Side-chain swaps in a minibinder against heat shock protein HslJ

The target is HslJ from Paracoccus, possibly a single domain of it: MRTILLALPLALAACVMEAETGAAIPGDYALVAVEGVAVSGVPTLRIAEDGAVSGQGPCNSFTGRNRATLPALDLGALATTRRACLQEGGEHAFFQALAAVREARRDGDALVMTGPDVTIRWKAVTP

The starting binder has 64 residues: GEEYEYTPELIEEMLRDPRISPATRRRLRRMLRNPDRPFPTSEWSEALERETRAFLRRRLARAR

Predicted complex (target, then binder):
Amino acid sequence: MRTILLALPLALAACVMEAETGAAIPGDYALVAVEGVAVSGVPTLRIAEDGAVSGQGPCNSFTGRNRATLPALDLGALATTRRACLQEGGEHAFFQALAAVREARRDGDALVMTGPDVTIRWKAVTP
Amino acid sequence: GEEYEYTPELIEEMLRDPRISPATRRRLRRMLRNPDRPFPTSEWSEALERETRAFLRRRLARAR
């Protein structure tokens, strides 16, 4: 009975470990890969704390909002500029991948977005 | 540079090209009807991208 108060240190240890589980998802990112898709250039992504999303695709920039709450994703309602580029860039596949992701996970400098048949890997960009 | 835009002028040039597919023509006509609207990501397709690129390359070849 006298030893039940010693359980409080274990709860504090669990809290400390949870503080190390991941960096915040809002931030600035550069594309590492869309798995199975050739994408030209180095597309970028900004995720704001308020849910706004913006970036640069292979040719066109994009903007909009995440229509879900992080770590869940709904990026199917983004809008783009109207540029036409001569180089093959994988742009339609890049935008299709963005529309298909359902969850984000942050692990150190990596951000991984996943959906049923899609994985997009990003790296955090330091200002 | 190599920066082009889906302006009404470019779209109308493309619509006069018989090599543009029916699906791409439909997308181009939607762009003409909505010149000031943000363009949704769902409008980008492999066909639109491929056919626009081929058209621009033909246009550049004629200018030389």
């Amino acid at each position: 009975m006298r030893t039940i108060l010693l359980a409080l240190p274990l709860a504090l240890a669990a809290c400390v470990m949870e503080a190390e589980t991941g960096a915040a998802i809002p931030g600035d990112y550069a594309l590492v890969a869309v798995e199975g898709v050739a994408v030209s250039g180095v597309p970028t992504l900004r995720i704001a704390e308020d849910g706004a999303v913006s970036g640069q695709g292979p040719c066109n920039s994009f903007t909009g909002r995440n229509r879900a709450t992080l770590p869940a994703l709904d990026l199917g309602a983004l809008a783009t500029t109207r540029r036409a580029c001569l180089q093959e860039g994988g742009e339609h596949a890049f935008f299709q991948a963005l529309a298909a992701v359902r969850e984000a996970r942050r692990d150190g400098d990596a951000l991984v977005m996943t959906g049923p048949d899609v994985t997009i890997r990003w790296k955090a960009v330091t200002p | 540079g190599e920066e082009y835009e889906y302006t009404p002028e470019l779209i109308e040039e493309m619509l006069r090209d018989p090599r543009i597919s029916p699906a791409t023509r439909r997308r181009l006509r939607r762009m003409l009807r909505n010149p000031d609207r943000p363009f949704p990501t769902s409008e980008w397709s492999e066909a639109l991208e491929r056919e626009t690129r081929a058209f621009l390359r033909r246009r550049l070849a004629r200018a030389r």

The site is mainly the target stretch from L78 to F95, which runs through a loop, a short strand at R83 to C85 and another loop into a helix. The binder meets it with its own strand, several loop residues and its second and third helices. All structures and binding effects here are computed, and none was measured by experiment. Each mutant is made from, and compared with, the best design so far, called the working design.

The first mutant, E46L/L56W, alters the binder's third helix, where E46 rests against target H92 and L56 against target L86. Predicted binding is much weaker. Both new side chains keep those partners, but binder R57 loses its hydrogen bond to the L86 backbone. The bulky tryptophan may displace the helix, although either swap could be responsible.

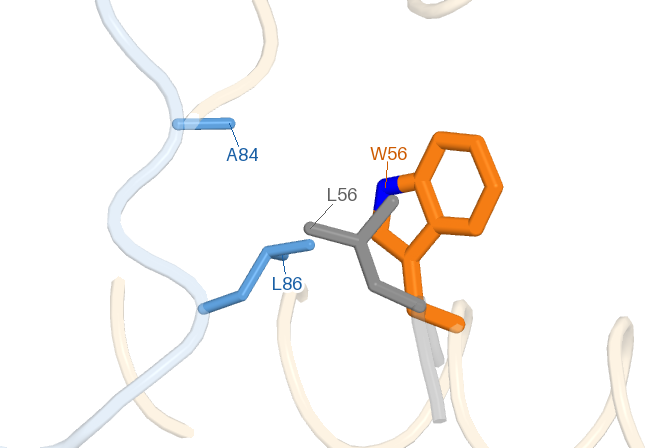
L56W beside target A84 and L86, with the old side chain gray, the new one orange and target residues blue. Dashes in these pictures mark polar contacts in a single prediction; some don't hold up in repeat predictions, and the text doesn't count them.

N34W replaces a loop residue whose backbone hydrogen-bonds to target R82. Predicted binding is about the same, so the swap is not kept. W34 makes the same bond, which needs no particular side chain.

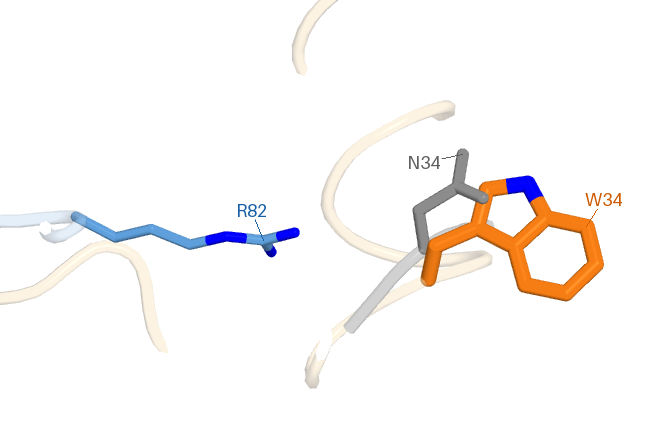
N34W near target R82.

Y6W enlarges a loop residue that pairs backbone to backbone with target R82 and lies against R82, R83 and A84. The swap is predicted to destabilize the complex greatly. W6 keeps the pairing but leaves R83. Binder M31 loses its bond to R82, and binder E2 and T41 lose packing contacts, though L56 gains one with target A84. The larger ring probably fits poorly and shifts its surroundings.

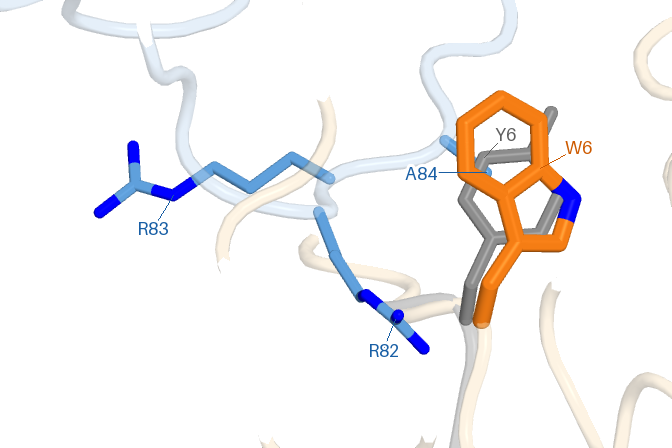
Y6W with target R82, R83 and A84.

In the third helix, E49D shortens a side chain that touches target E91 and hydrogen-bonds to its backbone. It is expected neither to help nor to hurt. D49 has no steady target contact, suggesting that the glutamate's contacts contribute little here.

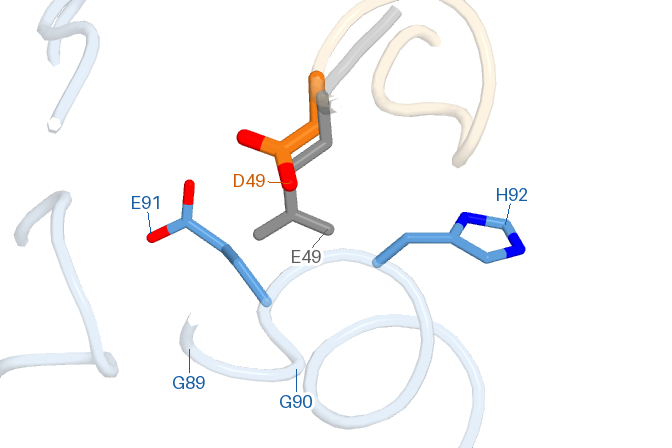
E49D beside target G89 to H92.

F39S/E49K changes that same glutamate together with loop residue F39, whose backbone pairs with target T80. Predicted binding is far weaker. The mutant cannot be placed reliably on the target, so its contacts offer no explanation. Losing a large hydrophobic side chain could loosen the loop, but the charge reversal may also matter.

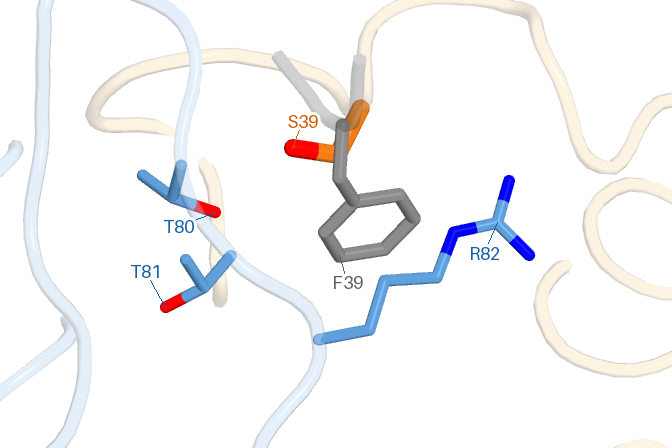
F39S laid onto the earlier design's pose, with target T80, T81 and R82.

R37I removes a positive charge from a loop residue that bonds to target R82 through its backbone. Predicted binding hardly changes. I37 retains the bond, so the main chain appears to be what counts.

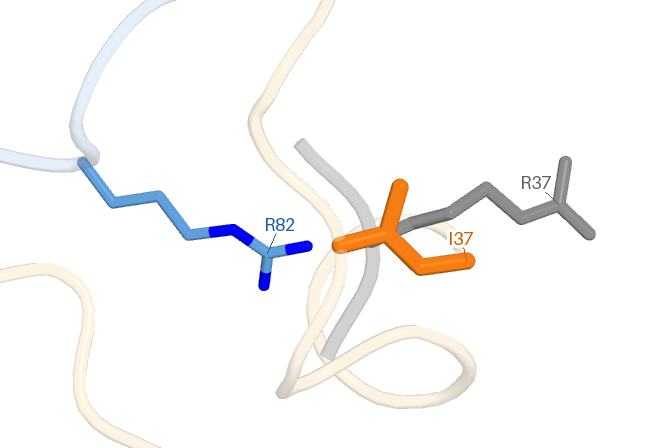
R37I near target R82.

On the binder's strand, E5D shortens a residue that only grazes target R82, R83 and A84. The predicted stability of the complex stays about level. D5 is just as peripheral, which probably explains the tolerance. The starting sequence remains the working design.

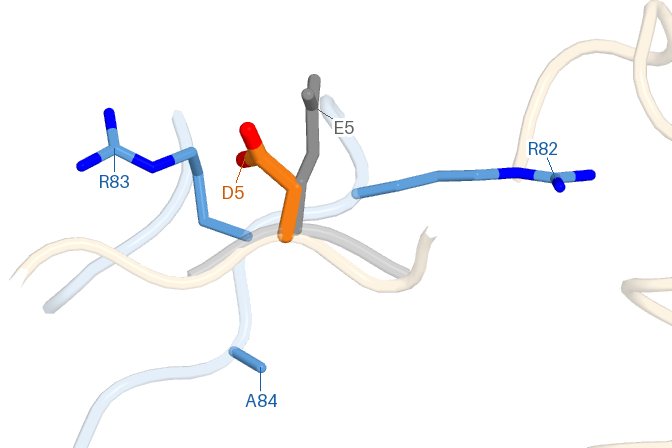
E5D alongside target R82, R83 and A84.

E3V/F39Y replaces a strand glutamate that forms a salt bridge with target R83, and adds a hydroxyl to the residue paired with target T80. The pair is predicted to strengthen binding and enters the working design. V3 packs against target R83 and C85, Y39 keeps its backbone bonds and leans on target R82, and binder E5 takes over the salt bridge to R83. Valine's preference for strands and the added packing are plausible reasons, but neither swap can be credited alone.

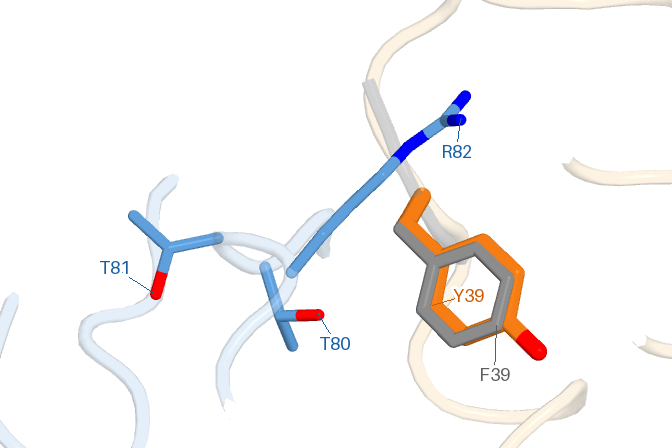
F39Y with target T80, T81 and R82.

Y39L exchanges the ring now resting on target R82 for a smaller aliphatic group. Predicted binding is stronger, and the swap is carried forward with V3. L39 preserves the contacts with target T80 and R82. Binder E49 picks up a bond to the target E91 backbone, while E5 loses its salt bridge and T41 loses some contacts. Leucine may fit better along the hydrocarbon stem of R82, though the contacts do not clearly explain the gain.

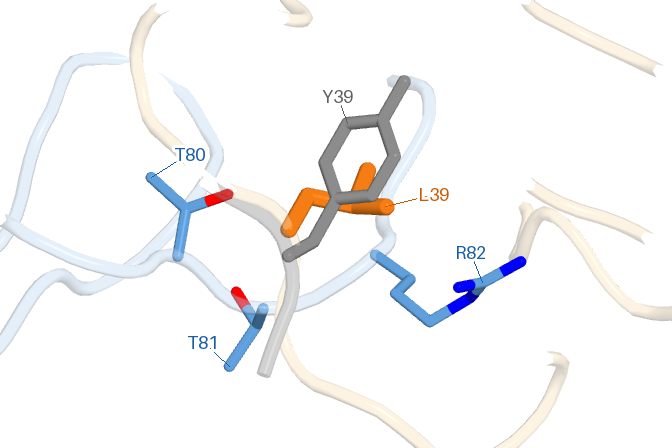
Y39L with target T80, T81 and R82.

R37K/L39D changes two neighbors of target R82, the first bonded to it through the backbone and the second packed against it. Together they are expected to hurt binding. Those contacts survive, D39 adds a salt bridge to R82, and binder M31, P38 and T41 gain contacts too. Stripping water from the aspartate may cost more than the salt bridge returns, though its effect is not separated from that of K37.

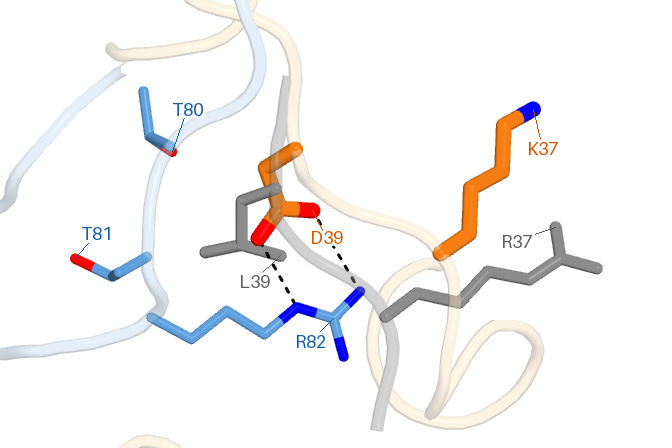
L39D and R37K beside target T80, T81 and R82.

Y6I puts a branched side chain where tyrosine lies across target R82, R83 and A84 and bonds to R82. Predicted binding is essentially unchanged, and tyrosine stays. I6 maintains the packing and backbone pairing, while binder T41 and W44 gain contact with target T80. Taken with Y6W, this suggests that fit matters more here than aromatic character.

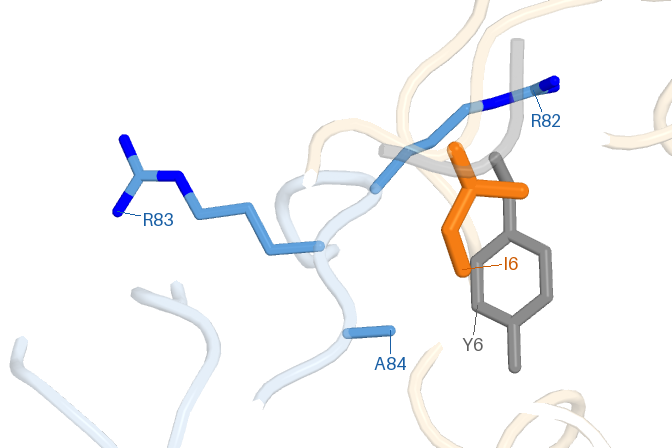
Y6I against target R82, R83 and A84.

Y4W enlarges a strand residue whose backbone pairs with target A84. The complex is predicted to be about as stable as before. W4 keeps the pairing, probably this position's main role, although binder E49 loses its bond to the target E91 backbone.

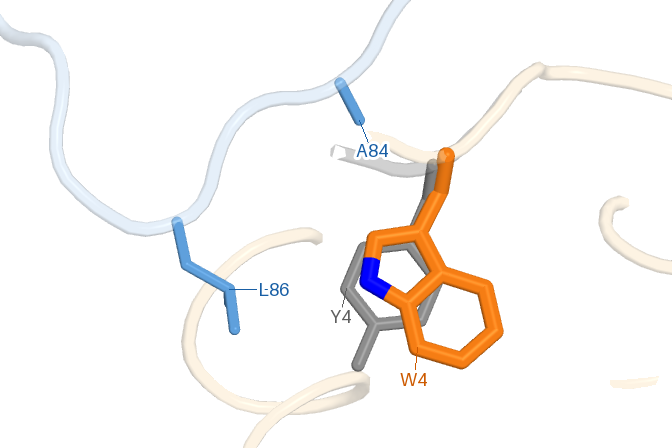
Y4W near target A84 and L86.

In the first helix, I11Q puts a polar group at a position that only brushes target R82. There is little effect on predicted binding. Q11 hydrogen-bonds to R82, and binder R53 trades a bond to the target E88 backbone for a salt bridge with that residue. The new polar contacts may simply replace equally good ones with water.

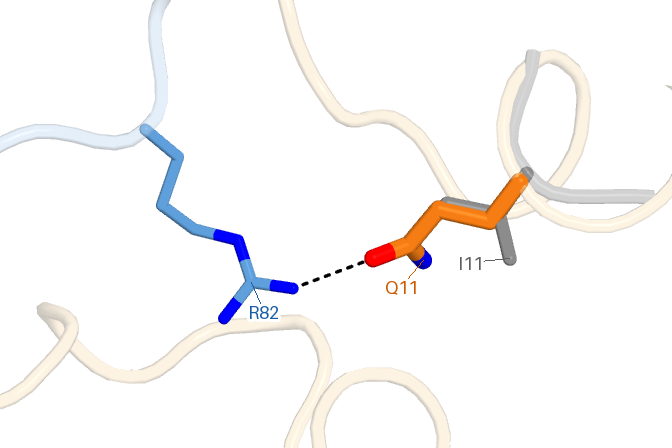
I11Q near target R82.

E2D shortens a loop residue that touches target L86 and pairs with its backbone. Predicted binding holds steady. D2 makes the same contacts, so the extra length seems unnecessary.

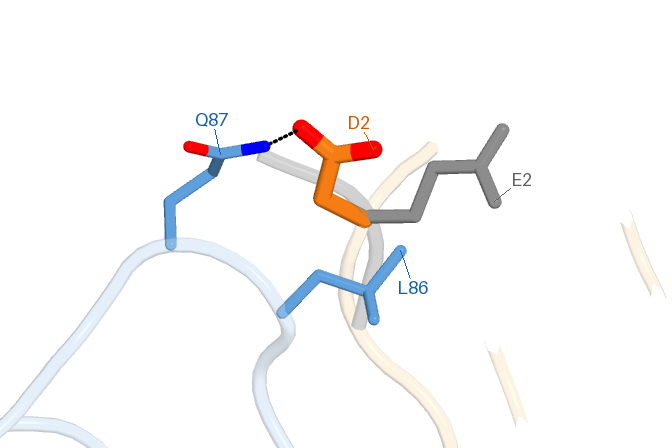
E2D beside target L86 and Q87.

E2L makes the same neighbor of target L86 hydrophobic. This leaves predicted binding much as it was. L2 retains the pairing and packing, while binder E49 loses its bond to the target E91 backbone. Position 2 appears to work chiefly through its main chain, and glutamate stays.

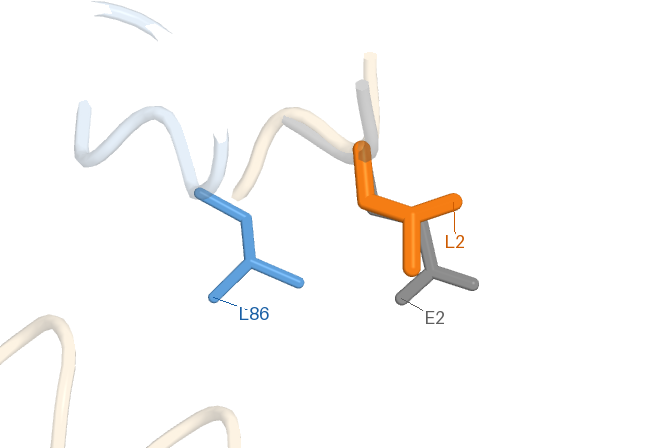
E2L beside target L86.

P38Y/R53D replaces a loop proline that skims target A79 and T80, and a third-helix arginine that touches target L86 and bonds to the backbones of L86 and E88. The mutant is predicted to destabilize the complex. Y38 packs along target A79 to T81, but D53 scarcely reaches the target, and binder R37 loses its bond to target R82. Aspartate cannot donate arginine's hydrogen bonds, which is a likely cause, though removing proline may also disturb the loop.

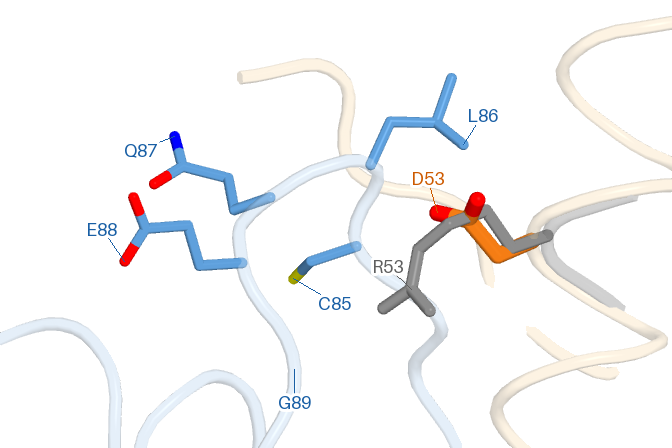
R53D with target C85 to G89.

V3A/E49Q trims the valine lying on target R83 and C85 and neutralizes the glutamate bonded to target E91 and H92. Predicted binding is weaker. A3 makes only glancing contact, Q49 bonds to E91 and H92 in a different arrangement, and binder R53 loses its bonds to the target backbone, though T41 and W44 gain packing. Since E49D was tolerated earlier, lost valine packing is the likelier explanation, but it is not isolated.

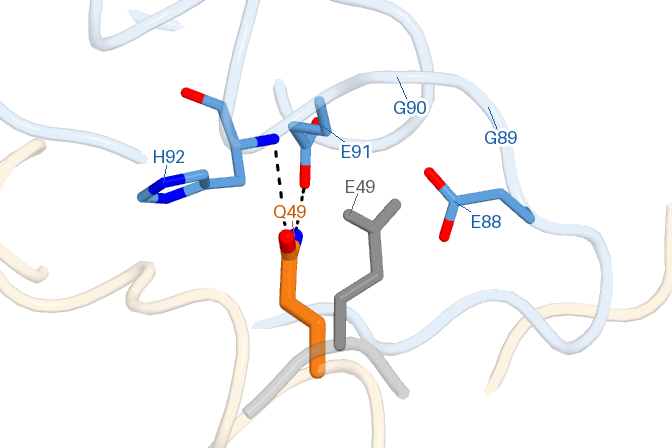
E49Q beside target E88 to H92.

E46R/L56E reverses the charge resting on target H92 and adds a charge where leucine lightly touches target A84 and L86. These swaps are predicted to weaken binding sharply. R46 still meets H92 and E56 packs against L86, but binder V3 moves from target C85 to C59, and binder R37 and E49 lose hydrogen bonds. Such scattered changes suggest that altering this helix shifts how the binder sits, with either swap a possible cause.

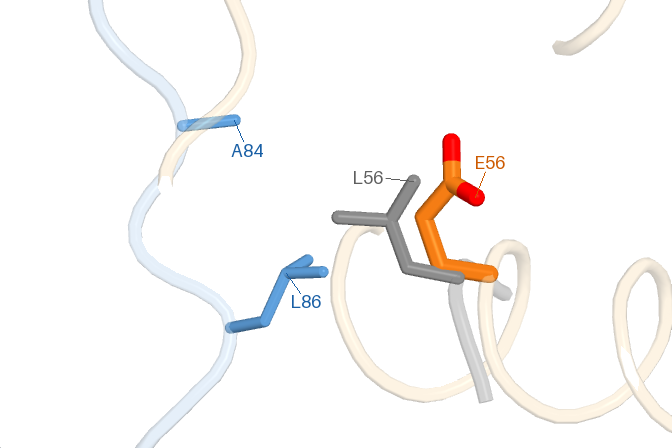
L56E near target A84 and L86.

N34F places a phenyl ring on a loop residue whose backbone bonds to target R82. Predicted binding is about the same. As with tryptophan, the bond persists, and the side chain seems to matter little.

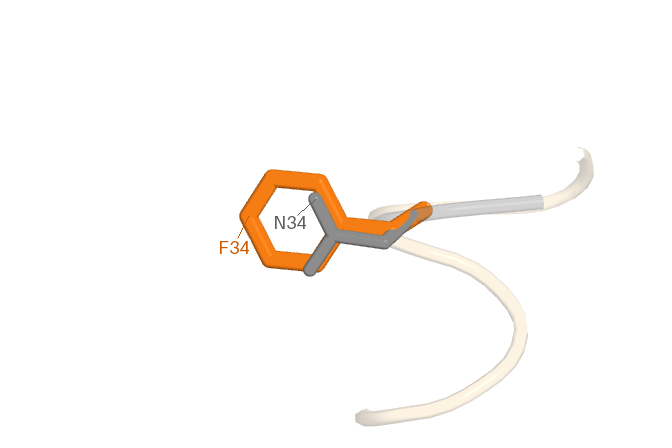
N34F, with no target residue close enough to be drawn.

The best design overall is the working design carrying E3V/F39L, with leucine reached by way of tyrosine. Its predicted binding is stronger than that of the start, and its interface is modelled with confidence.

Its sequence is: GEVYEYTPELIEEMLRDPRISPATRRRLRRMLRNPDRPLPTSEWSEALERETRAFLRRRLARAR

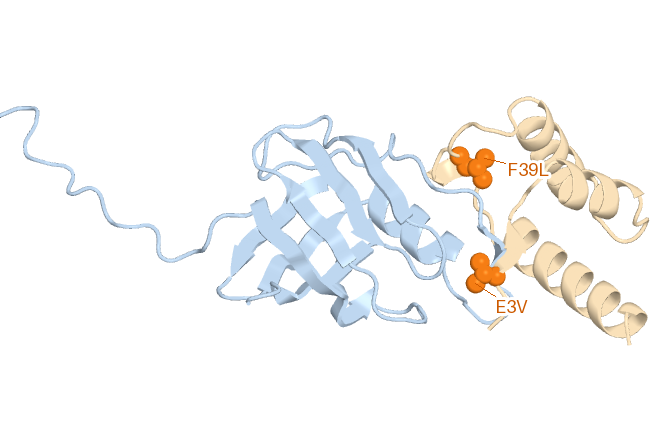
The final complex, with the target pale blue, the binder pale orange and the side chains changed by E3V/F39L as orange spheres.

For this target, the predictions favor a binder that follows the exposed backbone, pairing binder positions 2, 4, 6, 39 and 41 with target L86, A84, R82, T80 and L78, respectively. The backbones of binder residues 31, 34 and 37 also hold target R82. Positions 2, 4, 34 and 37 tolerate the side chains tried singly. Elsewhere the predictions favor moderately sized packing groups: valine at 3, supported only by paired swaps, leucine at 39, and tyrosine or isoleucine at 6.

Binder W44, never varied, lies against target N60, H92 and F95, and a long hydrogen-bond donor at 53 appears useful for reaching the target backbone at L86 and E88. Binder E46 and L56 are best retained, though they were only changed together. The predictions argue against tryptophan at 6 and, less certainly, against small polar residues at 39, alanine at 3 and aspartate at 53. An added hydrogen bond or salt bridge to target R82 is not in itself a reason to expect stronger binding.